Minibinder variants against a DUF4365 domain-containing protein from Methylobacteriaceae

Target sequence: MAARSALIGKAGEMMVAAELMRRGVEVAQPHSDVGVDLLAYRLEPASTVPSRIVPVQVKSASNVAFNFHKSWLRKSTNLVLVWRLEATPKFYVFDSLARIEEALGATFSASKFWAENGVYAVTNPGAAVLERMTPYRNRWDRIIGQL

Starting binder sequence: SMEDEIKRAIRLLEENGPEYDIIAEQMKRFLAAYKAGDKATMKAVTKEVVARALEIPYPSTELMTFVEQVLERAL

Co-folded model of the target and the binder:
């Protein structure tokens, strides 16, 4: 199972990188675990140094399982969730903790488990959560606009 | 039962590879605390599980979501 979850995680990173690249963004992947999965940037033709580098964290699942740790945003404010990775992947883009809190609404803000542990976890989130996730679907503009 | 759910989490962790062995042992301490009504230990172990999970490079989202839900429901 460890090898499979690593392949699912890496595949999700590659899919997010492809979505950014098809929109004209350079994407680098750190070789070591530095707390960030992807680095997005642009280079002007005459420059070898990007003026801005946008870090992106990616979390992938084969099914629909909403699992969020506050510490995932320690080094990056950008999170992309990839659901149903082995089927038709769905991408949800968050550019801050506030956006995640808005998507989860009252169930998130009332959670003592979140307040005490920085973890929110639910399998098969209900229709209300799924509707609140919709405004974040494919919001690549939220990452690209930071460049 | 909640006891059965905690036992199931332990079994799944043990079945999913050696990177989860520390969490499986943490969850056994959680089970013992649960059976004893020891909420303080349950809360302390929960923080240990959360911290350990962050050290796994590509954890199974589905497994860890279930484990974390079990912790929340038992508390």
């Amino acid at each position: 199972m460890a090898a499979r979850s690593a392949l699912i995680g890496k595949a999700g990173e590659m899919m997010v990188a492809a979505e950014l690249m098809r929109r004209g963004v350079e994407v680098a992947q750190p070789h070591s675990d530095v707390g960030v999965d992807l680095l997005a940037y642009r280079l002007e033709p005459a420059s070898t140094v990007p003026s801005r580098i946008v870090p992106v964290q990616v979390k992938s699942a084969s099914n629909v399982a909403f699992n969020f740790h506050k510490s995932w945003l320690r080094k990056s404010t950008n999170l992309v969730l990839v659901w149903r990775l082995e089927a038709t992947p769905k991408f949800y883009v968050f550019d801050s903790l506030a956006r995640i809190e808005e998507a989860l609404g009252a169930t998130f803000s009332a959670s003592k488990f979140w307040a005490e542990n920085g973890v929110y976890a639910v399998t098969n989130p209900g229709a209300a959560v799924l509707e609140r996730m919709t405004p974040y679907r494919n919001r690549w503009d939220r990452i690209i606009g930071q460049l | 039962s909640m006891e059965d759910e905690i036992k199931r989490a332990i079994r799944l962790l043990e079945e999913n590879g050696p990177e989860y062995d520390i969490i499986a042992e943490q969850m056994k301490r959680f089970l013992a605390a649960y059976k004893a009504g020891d909420k303080a230990t349950m809360k302390a172990v929960t923080k240990e599980v959360v911290a350990r999970a962050l050290e796994i490079p590509y954890p199974s989202t589905e497994l860890m979501t279930f484990v974390e839900q079990v912790l929340e429901r038992a508390l």

All structures here are computed, and the effect of each mutation is inferred from them rather than measured.

If the binder undergoes Asn16Asp, its complex with the target is predicted to form less readily. Asn16, in the first helix, rests against target Met1, whereas Asp only brushes target Ala2. Binder Glu19 also loses target Ala2, and binder Leu75 loses target Phe113. The charge may suit the target's nonpolar N-terminal residues less well. The starting design remains the current lead.

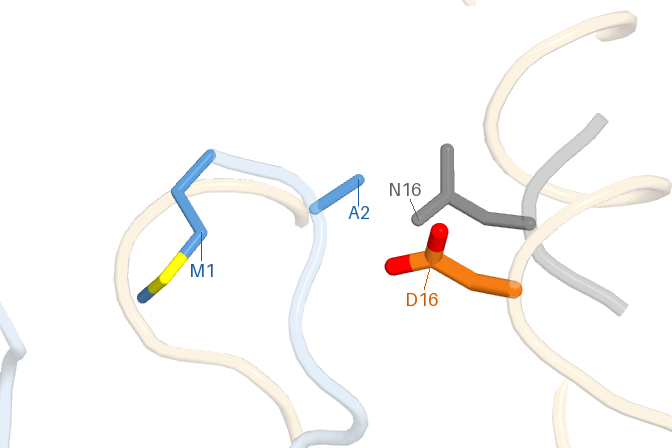
Asn16Asp beside target Met1 and Ala2, with the old side chain in gray, the new one in orange and target residues in blue. Dashes in these pictures mark polar contacts in a single prediction; the text follows the consensus of the predictions, so the two can differ.

The modelled interface after Ser60Pro is plausibly as stable as before. In the loop preceding the binder's fourth helix, Pro sits more closely against target Ser5 than Ser does. However, binder Tyr58 loses its backbone hydrogen bond to that serine, and binder Asn16 and Glu19 lose their packing on the target's N-terminus. Gain and loss may cancel, and Ser stays.

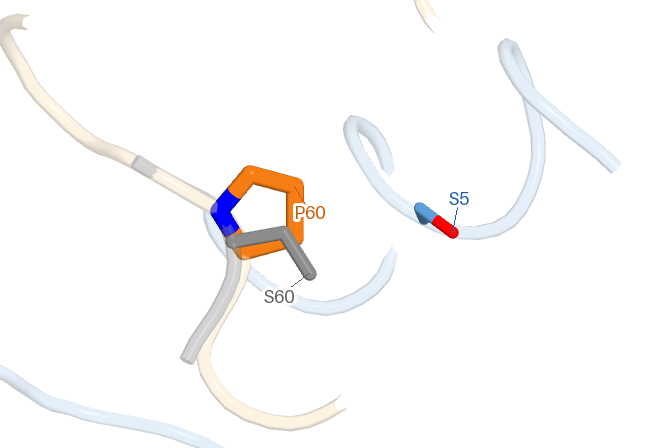
Ser60Pro near target Ser5, with the old binder laid onto the new pose.

With Glu19Val/Lys47Asn/Leu71Tyr, predicted binding deteriorates sharply versus the current lead. Before the change, binder Glu19 lies against target Ala2, Lys47 hydrogen-bonds to the target's Glu116 backbone and Asn117, and Leu71 leans on target Phe113. The variant has no reliable placement on the target, so its contacts cannot be read or any one mutation blamed. All three are dropped.

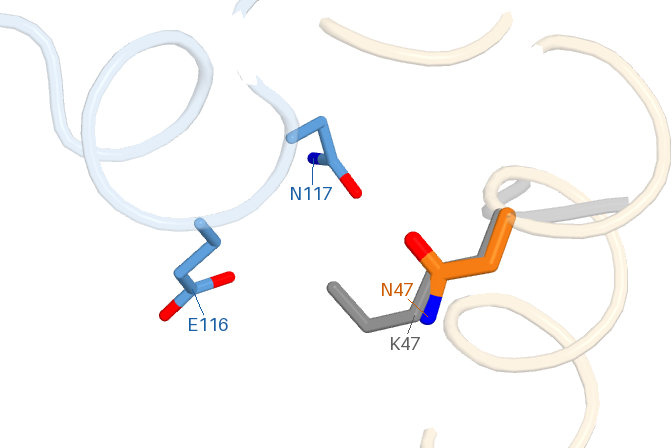
Lys47Asn with target Glu116 and Asn117, the variant laid onto the earlier design's pose.

Taken alone, the Glu68Ser variant is expected to bind about as tightly as the current lead. Glu68, in the fourth helix, hydrogen-bonds to target Asn67 and His69 and packs against His69 and Val119. Ser only skims this surface, and binder Gln69 loses its bond to target Thr123, though the binder's Met64 backbone gains one to target Asn67. The glutamate's bonds may be worth little more than the cost of shedding water. Glu is retained.

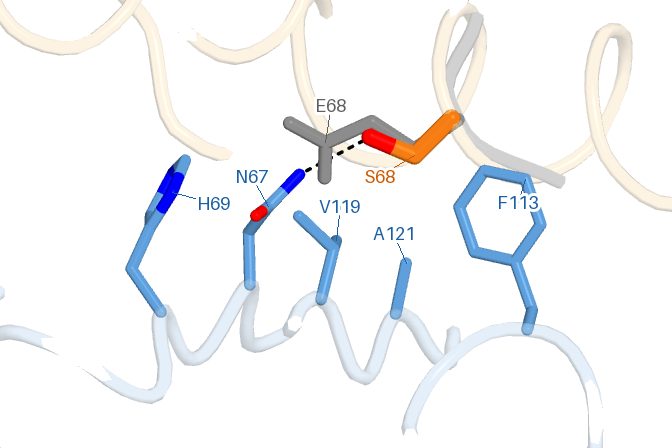
Glu68Ser among target Asn67, His69, Phe113, Val119 and Ala121.

The sequence containing Glu15Lys/Val50Phe/Glu72Pro is predicted to bind far more loosely and is discarded. In the current lead, Glu15 grazes target Met1, while Val50 and Glu72 sit against target Val119 and Phe113, respectively. The model cannot settle on a position for the variant. Phe could crowd the interface and Pro could break the fourth helix, but neither effect is isolated.

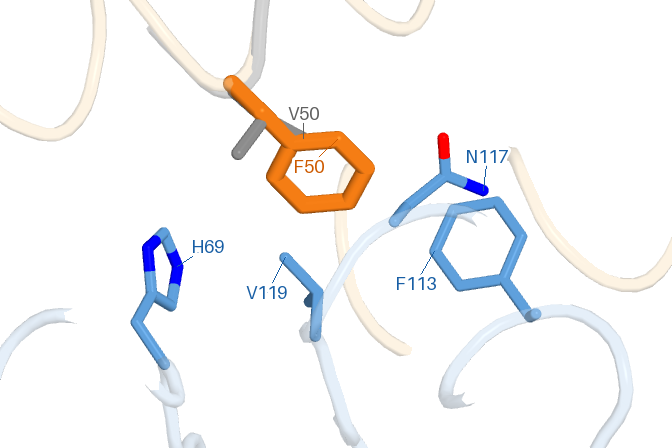
Val50Phe near target His69, Phe113, Asn117 and Val119, the variant laid onto the earlier design's pose.

If the binder undergoes Ser60Asn, the complex is expected to form more readily. Both side chains make only glancing contact with target Ser5, so the contacts do not explain the gain. Asn often suits turns and helix starts, and it may steady this loop. The variant becomes the current lead.

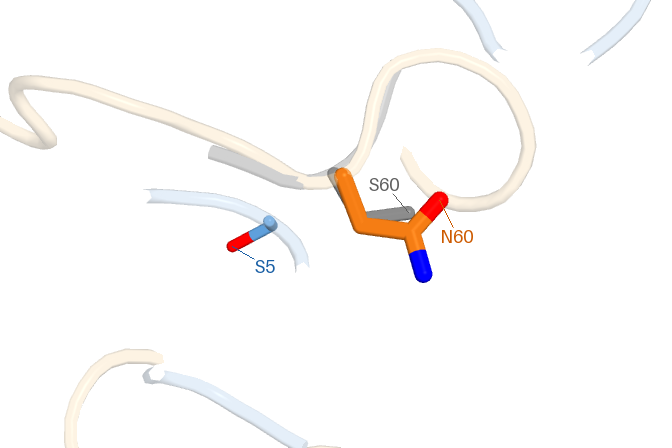
Ser60Asn beside target Ser5.

After Pro59Ser, the predicted interface is plausibly less stable. Pro59, in the same binder loop, just reaches target Ser5. Ser lightly touches both Ser5 and Lys59 of the target, and binder Asn60 settles closer to Ser5. With no contact lost, the cost may lie in giving up proline's rigidity next to binder Tyr58. Pro stays.

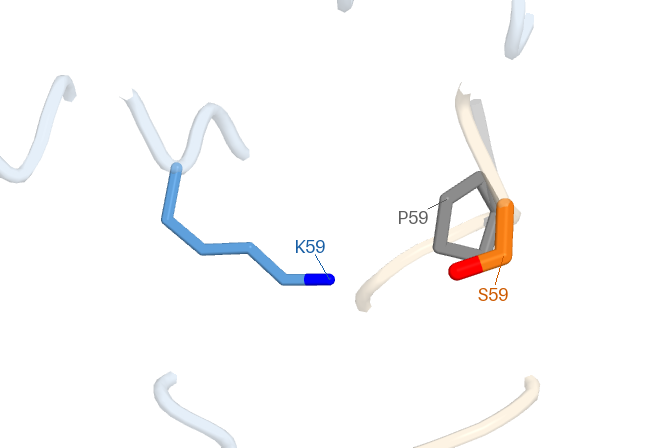
Pro59Ser beside target Lys59.

With Lys47Ala, computed binding falls below that of the current lead. Lys47 reaches from the third helix to donate a hydrogen bond to the backbone of target Glu116. Ala has neither the length nor the donor group, and merely brushes target Asn117. The missing bond probably accounts for the decline, and Lys is kept.

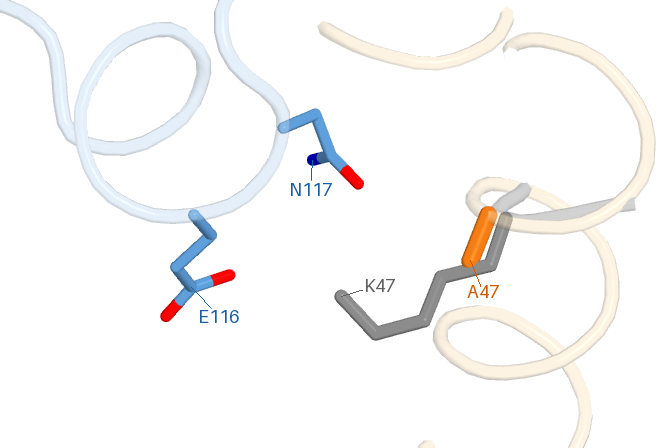
Lys47Ala with target Glu116 and Asn117.

On its own, Asn60Thr is predicted to bind much less tightly than the current lead. Thr grazes target Ser5 just as Asn does, so the contacts leave the large drop unexplained. Of Ser, Pro, Asn and Thr, only Thr branches at the beta carbon, which may conflict with the loop's shape. Asn stays.

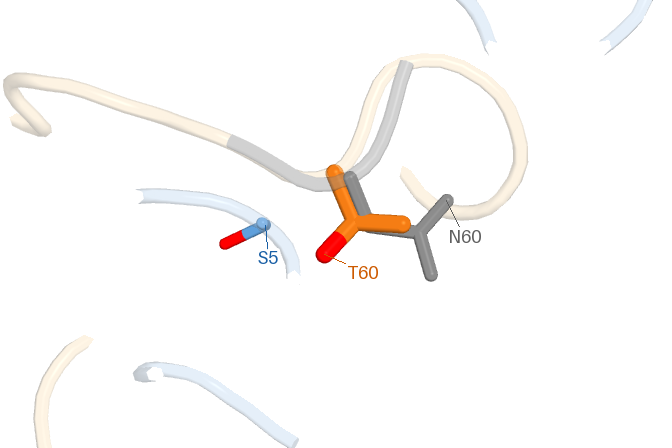
Asn60Thr beside target Ser5.

The sequence containing Glu72Ile binds more loosely in the model. Near the end of the fourth helix, both Glu and Ile lie against target Phe113, so the extra hydrophobicity brings no new partner. The contacts offer no clear cause, though a flexible, unbranched side chain may fit beside the ring more easily. Glu is retained.

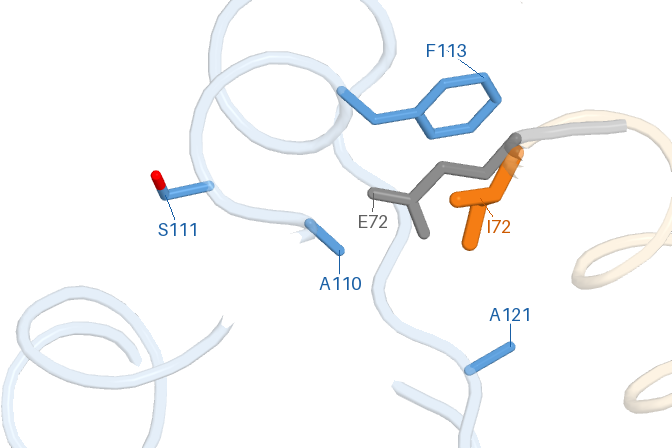
Glu72Ile near target Ala110, Ser111, Phe113 and Ala121.

If the binder undergoes Gln69His, the complex is predicted to form more readily. Gln69, in the fourth helix, packs against target Ala121 and Val122 and hydrogen-bonds to Thr123. His keeps these contacts, packs against Thr123 too, and adds a bond to its backbone. Binder Thr65 trades target Val122 for Asn67, and binder Thr61 slips off target Ala61. A flat ring with polar nitrogens seems well matched to this partly polar patch, and the variant becomes the current lead.

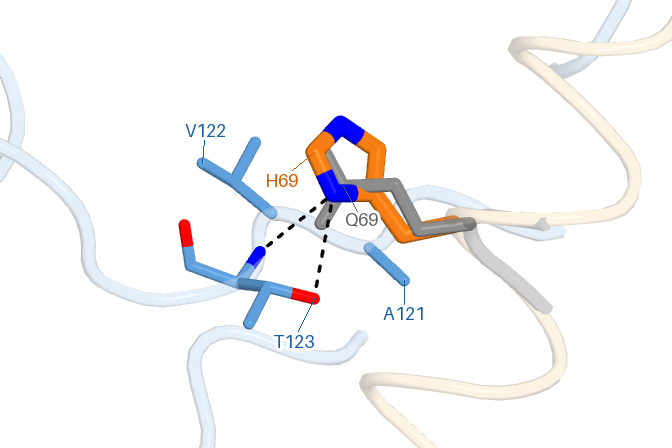
Gln69His against target Ala121, Val122 and Thr123.

The modelled interface after Glu19Lys/Thr61Gln/His69Asn is plausibly far less stable. Binder position 19 exchanges packing on target Ala2 for a faint contact with Ser5, and position 61 loses its hydrogen bond to the target's Ser60 backbone. The shorter Asn69 packs on target Ala121 and bonds to its backbone, but no longer reaches Val122 or Thr123. Binder Tyr58 also loses target Lys10, and binder Glu62 its bond to the target's Val64 backbone. Losing the histidine is a likely contributor, though it is not tested alone. The current lead stands.

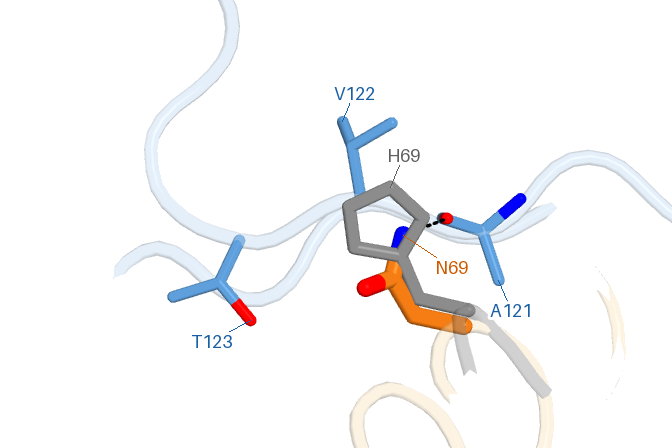
His69Asn with target Ala121, Val122 and Thr123.

With Pro57Ala/Thr61Gln/Met64Ile, predicted binding improves over the current lead. Loop position 57 still grazes target Asp33, and position 64 in the fourth helix still grazes target Asn67. Gln61 gives up the bond to the target's Ser60 backbone for light contacts with target Lys59, Ser60, Ala65, Asn67 and Trp72, while binder Glu62 gains packing on target Ala65. The helix may sit slightly differently, but no single mutation can be credited. All three are carried forward. Since both contain Thr61Gln, that mutation alone is unlikely to explain the previous variant's drop.

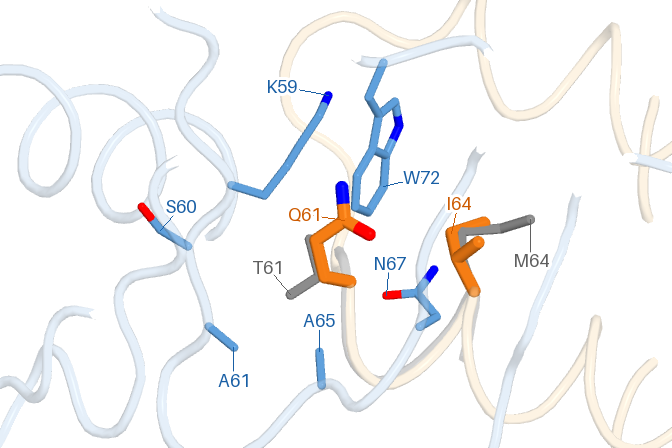
Thr61Gln/Met64Ile near target Lys59, Ser60, Ala61, Ala65, Asn67 and Trp72.

Taken alone, the Gln61Glu variant is expected to bind less tightly than the current lead. Glu replaces the amide's diffuse contacts with a hydrogen bond to target Asn67. The two side chains are nearly the same shape, so the cost of partly burying a charge may outweigh the new bond. Gln stays.

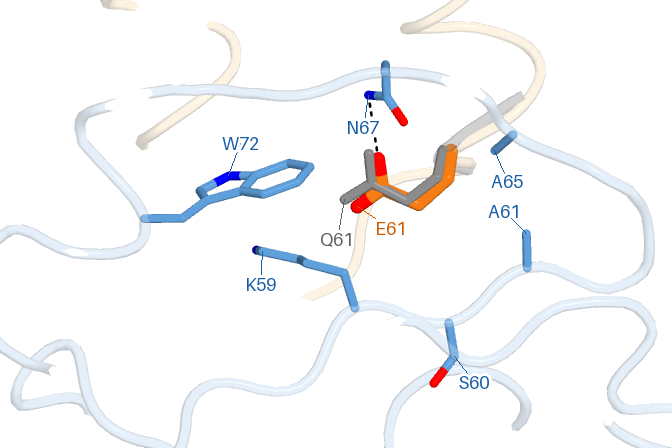
Gln61Glu among target Lys59, Ser60, Ala61, Ala65, Asn67 and Trp72.

The sequence containing Leu54His is predicted to bind more loosely. Leu54, in the binder's third helix, rests against target His69, whereas the new histidine only skims that residue and target Ser71. An aliphatic side chain appears to fit against the target's ring better than a rigid, polar one. Leu is kept.

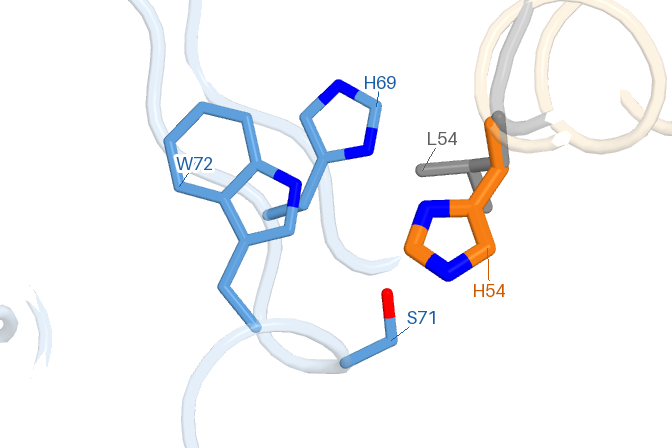
Leu54His near target His69, Ser71 and Trp72.

If the binder undergoes Glu15Ala/Val50Ile/Leu54Phe, the complex is expected to form far less readily. Ala15 loses the faint contact with target Met1. Ile50 keeps target Val119 and adds Phe113 and Asn117, while Phe54 leaves target His69 for Ser71 and Trp72. Meanwhile, binder Glu62 loses its bond to the target's Val64 backbone and its packing on Ala65, and binder Glu68 no longer packs on target His69. Added bulk on the third helix may lever the fourth out of place, although the mutations cannot be separated. None is kept.

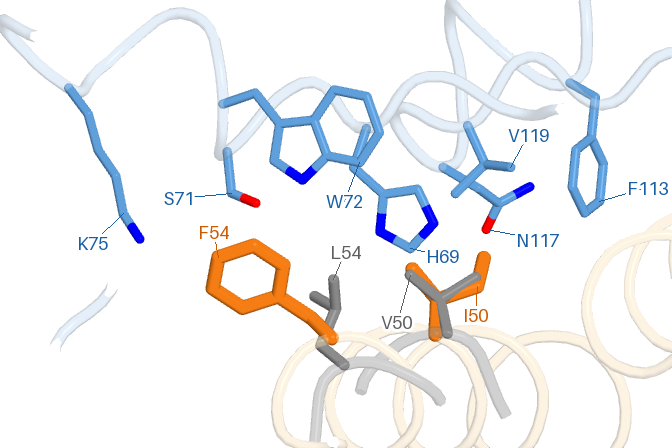
Val50Ile/Leu54Phe near target His69, Ser71, Trp72, Lys75, Phe113, Asn117 and Val119.

After Glu62Gln/Glu68Ser/Leu75Phe, the computed interface is plausibly much less stable. Binder Glu62 nestles against the target stretch from Ala61 to Ala65 and bonds to the backbone of Asn63 and Val64, but Gln retains only a bond to Asn63. Ser68 keeps a bond to target Asn67 while losing His69 and Val119, and Phe75 comes away from target Phe113. Binder Lys47 also loses its bond to target Asn117. Glu68Ser was neutral on an earlier design, so suspicion falls on the other two or on the combination. A carboxylate should suit backbone NH groups better than an amide does. The current lead is unchanged.

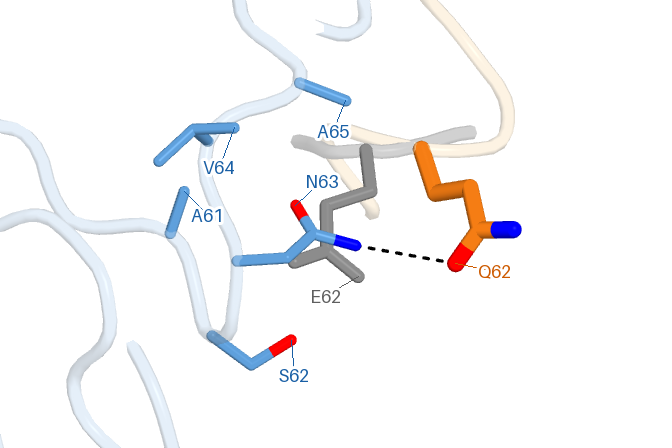
Glu62Gln beside target Ala61, Ser62, Asn63, Val64 and Ala65.

With Ala57Tyr, predicted binding deteriorates steeply versus the current lead. Ala only grazes target Asp33, as Pro did before it, whereas Tyr presses against it. A bulky ring may crowd this spot or shield the aspartate from water, so closer contact need not help. Ala stays.

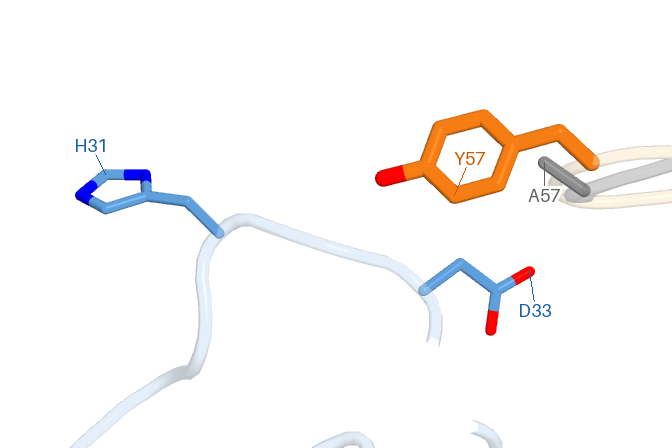
Ala57Tyr near target His31 and Asp33.

Alone, the Tyr58Asp variant is predicted to bind far less tightly than the current lead. Binder Tyr58 lies along target Ala6, Gly9, Lys10 and Glu13, hydrogen-bonding to Glu13 and, through its backbone, to Ser5. Asp loses all of this and puts a negative charge near target Glu13 and Asp37. Binder Glu62 also loses its bond to the target's Val64 backbone, despite small gains nearby. Lost packing and charge repulsion probably both contribute, and Tyr is retained.

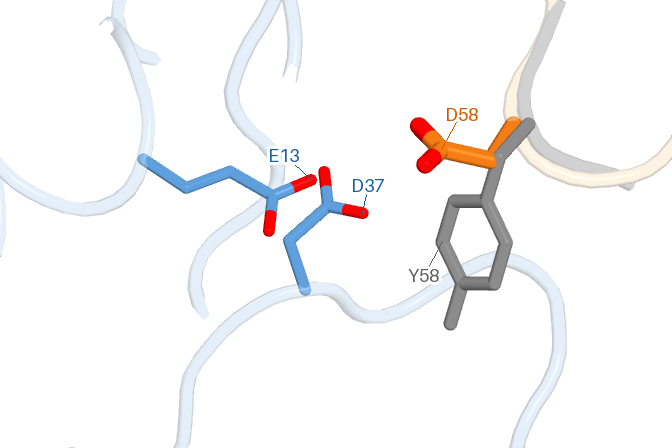
Tyr58Asp near target Glu13 and Asp37, with the old binder laid onto the new pose.

The best design overall carries Pro57Ala/Ser60Asn/Thr61Gln/Met64Ile/Gln69His. It is predicted to bind far better than the starting design, with a confidently modelled interface.

Final binder sequence: SMEDEIKRAIRLLEENGPEYDIIAEQMKRFLAAYKAGDKATMKAVTKEVVARALEIAYPNQELITFVEHVLERAL

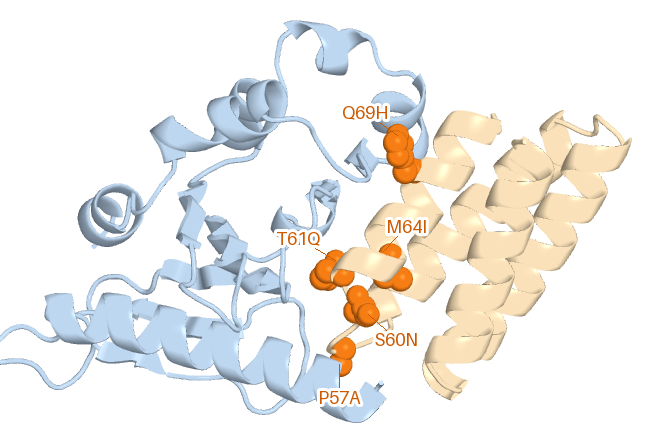
The final complex, with the target in pale blue, the binder in pale orange and side chains that differ from the start as orange spheres.

Against this target, the predictions favor Tyr at binder position 58, covering the target's N-terminal helix and bonding to its Glu13. In the binder loop around it, they favor a small residue at 57, Pro at 59 and Asn at 60. On the fourth helix they prefer His at 69 against target Ala121 to Thr123 and neutral Gln over Glu at 61. Glu62 against the target's Asn63 and Val64 backbone also looks important, though it is never changed alone. On the third helix they favor Lys47 reaching the target's Glu116 backbone and Leu54 against target His69. Binder Val50 covers target Val119, and binder Thr46, Leu71, Glu72 and Leu75 surround target Phe113, with Glu preferred to Ile at 72. Binder position 68 tolerates Ser despite its many contacts as Glu.

The predictions disfavor acidic replacements at binder positions 16, 58 and 61, Tyr at 57, Thr at 60, His at 54 and, less certainly, extra bulk at 50 and 54. Added packing or a new hydrogen bond does not by itself improve predicted binding.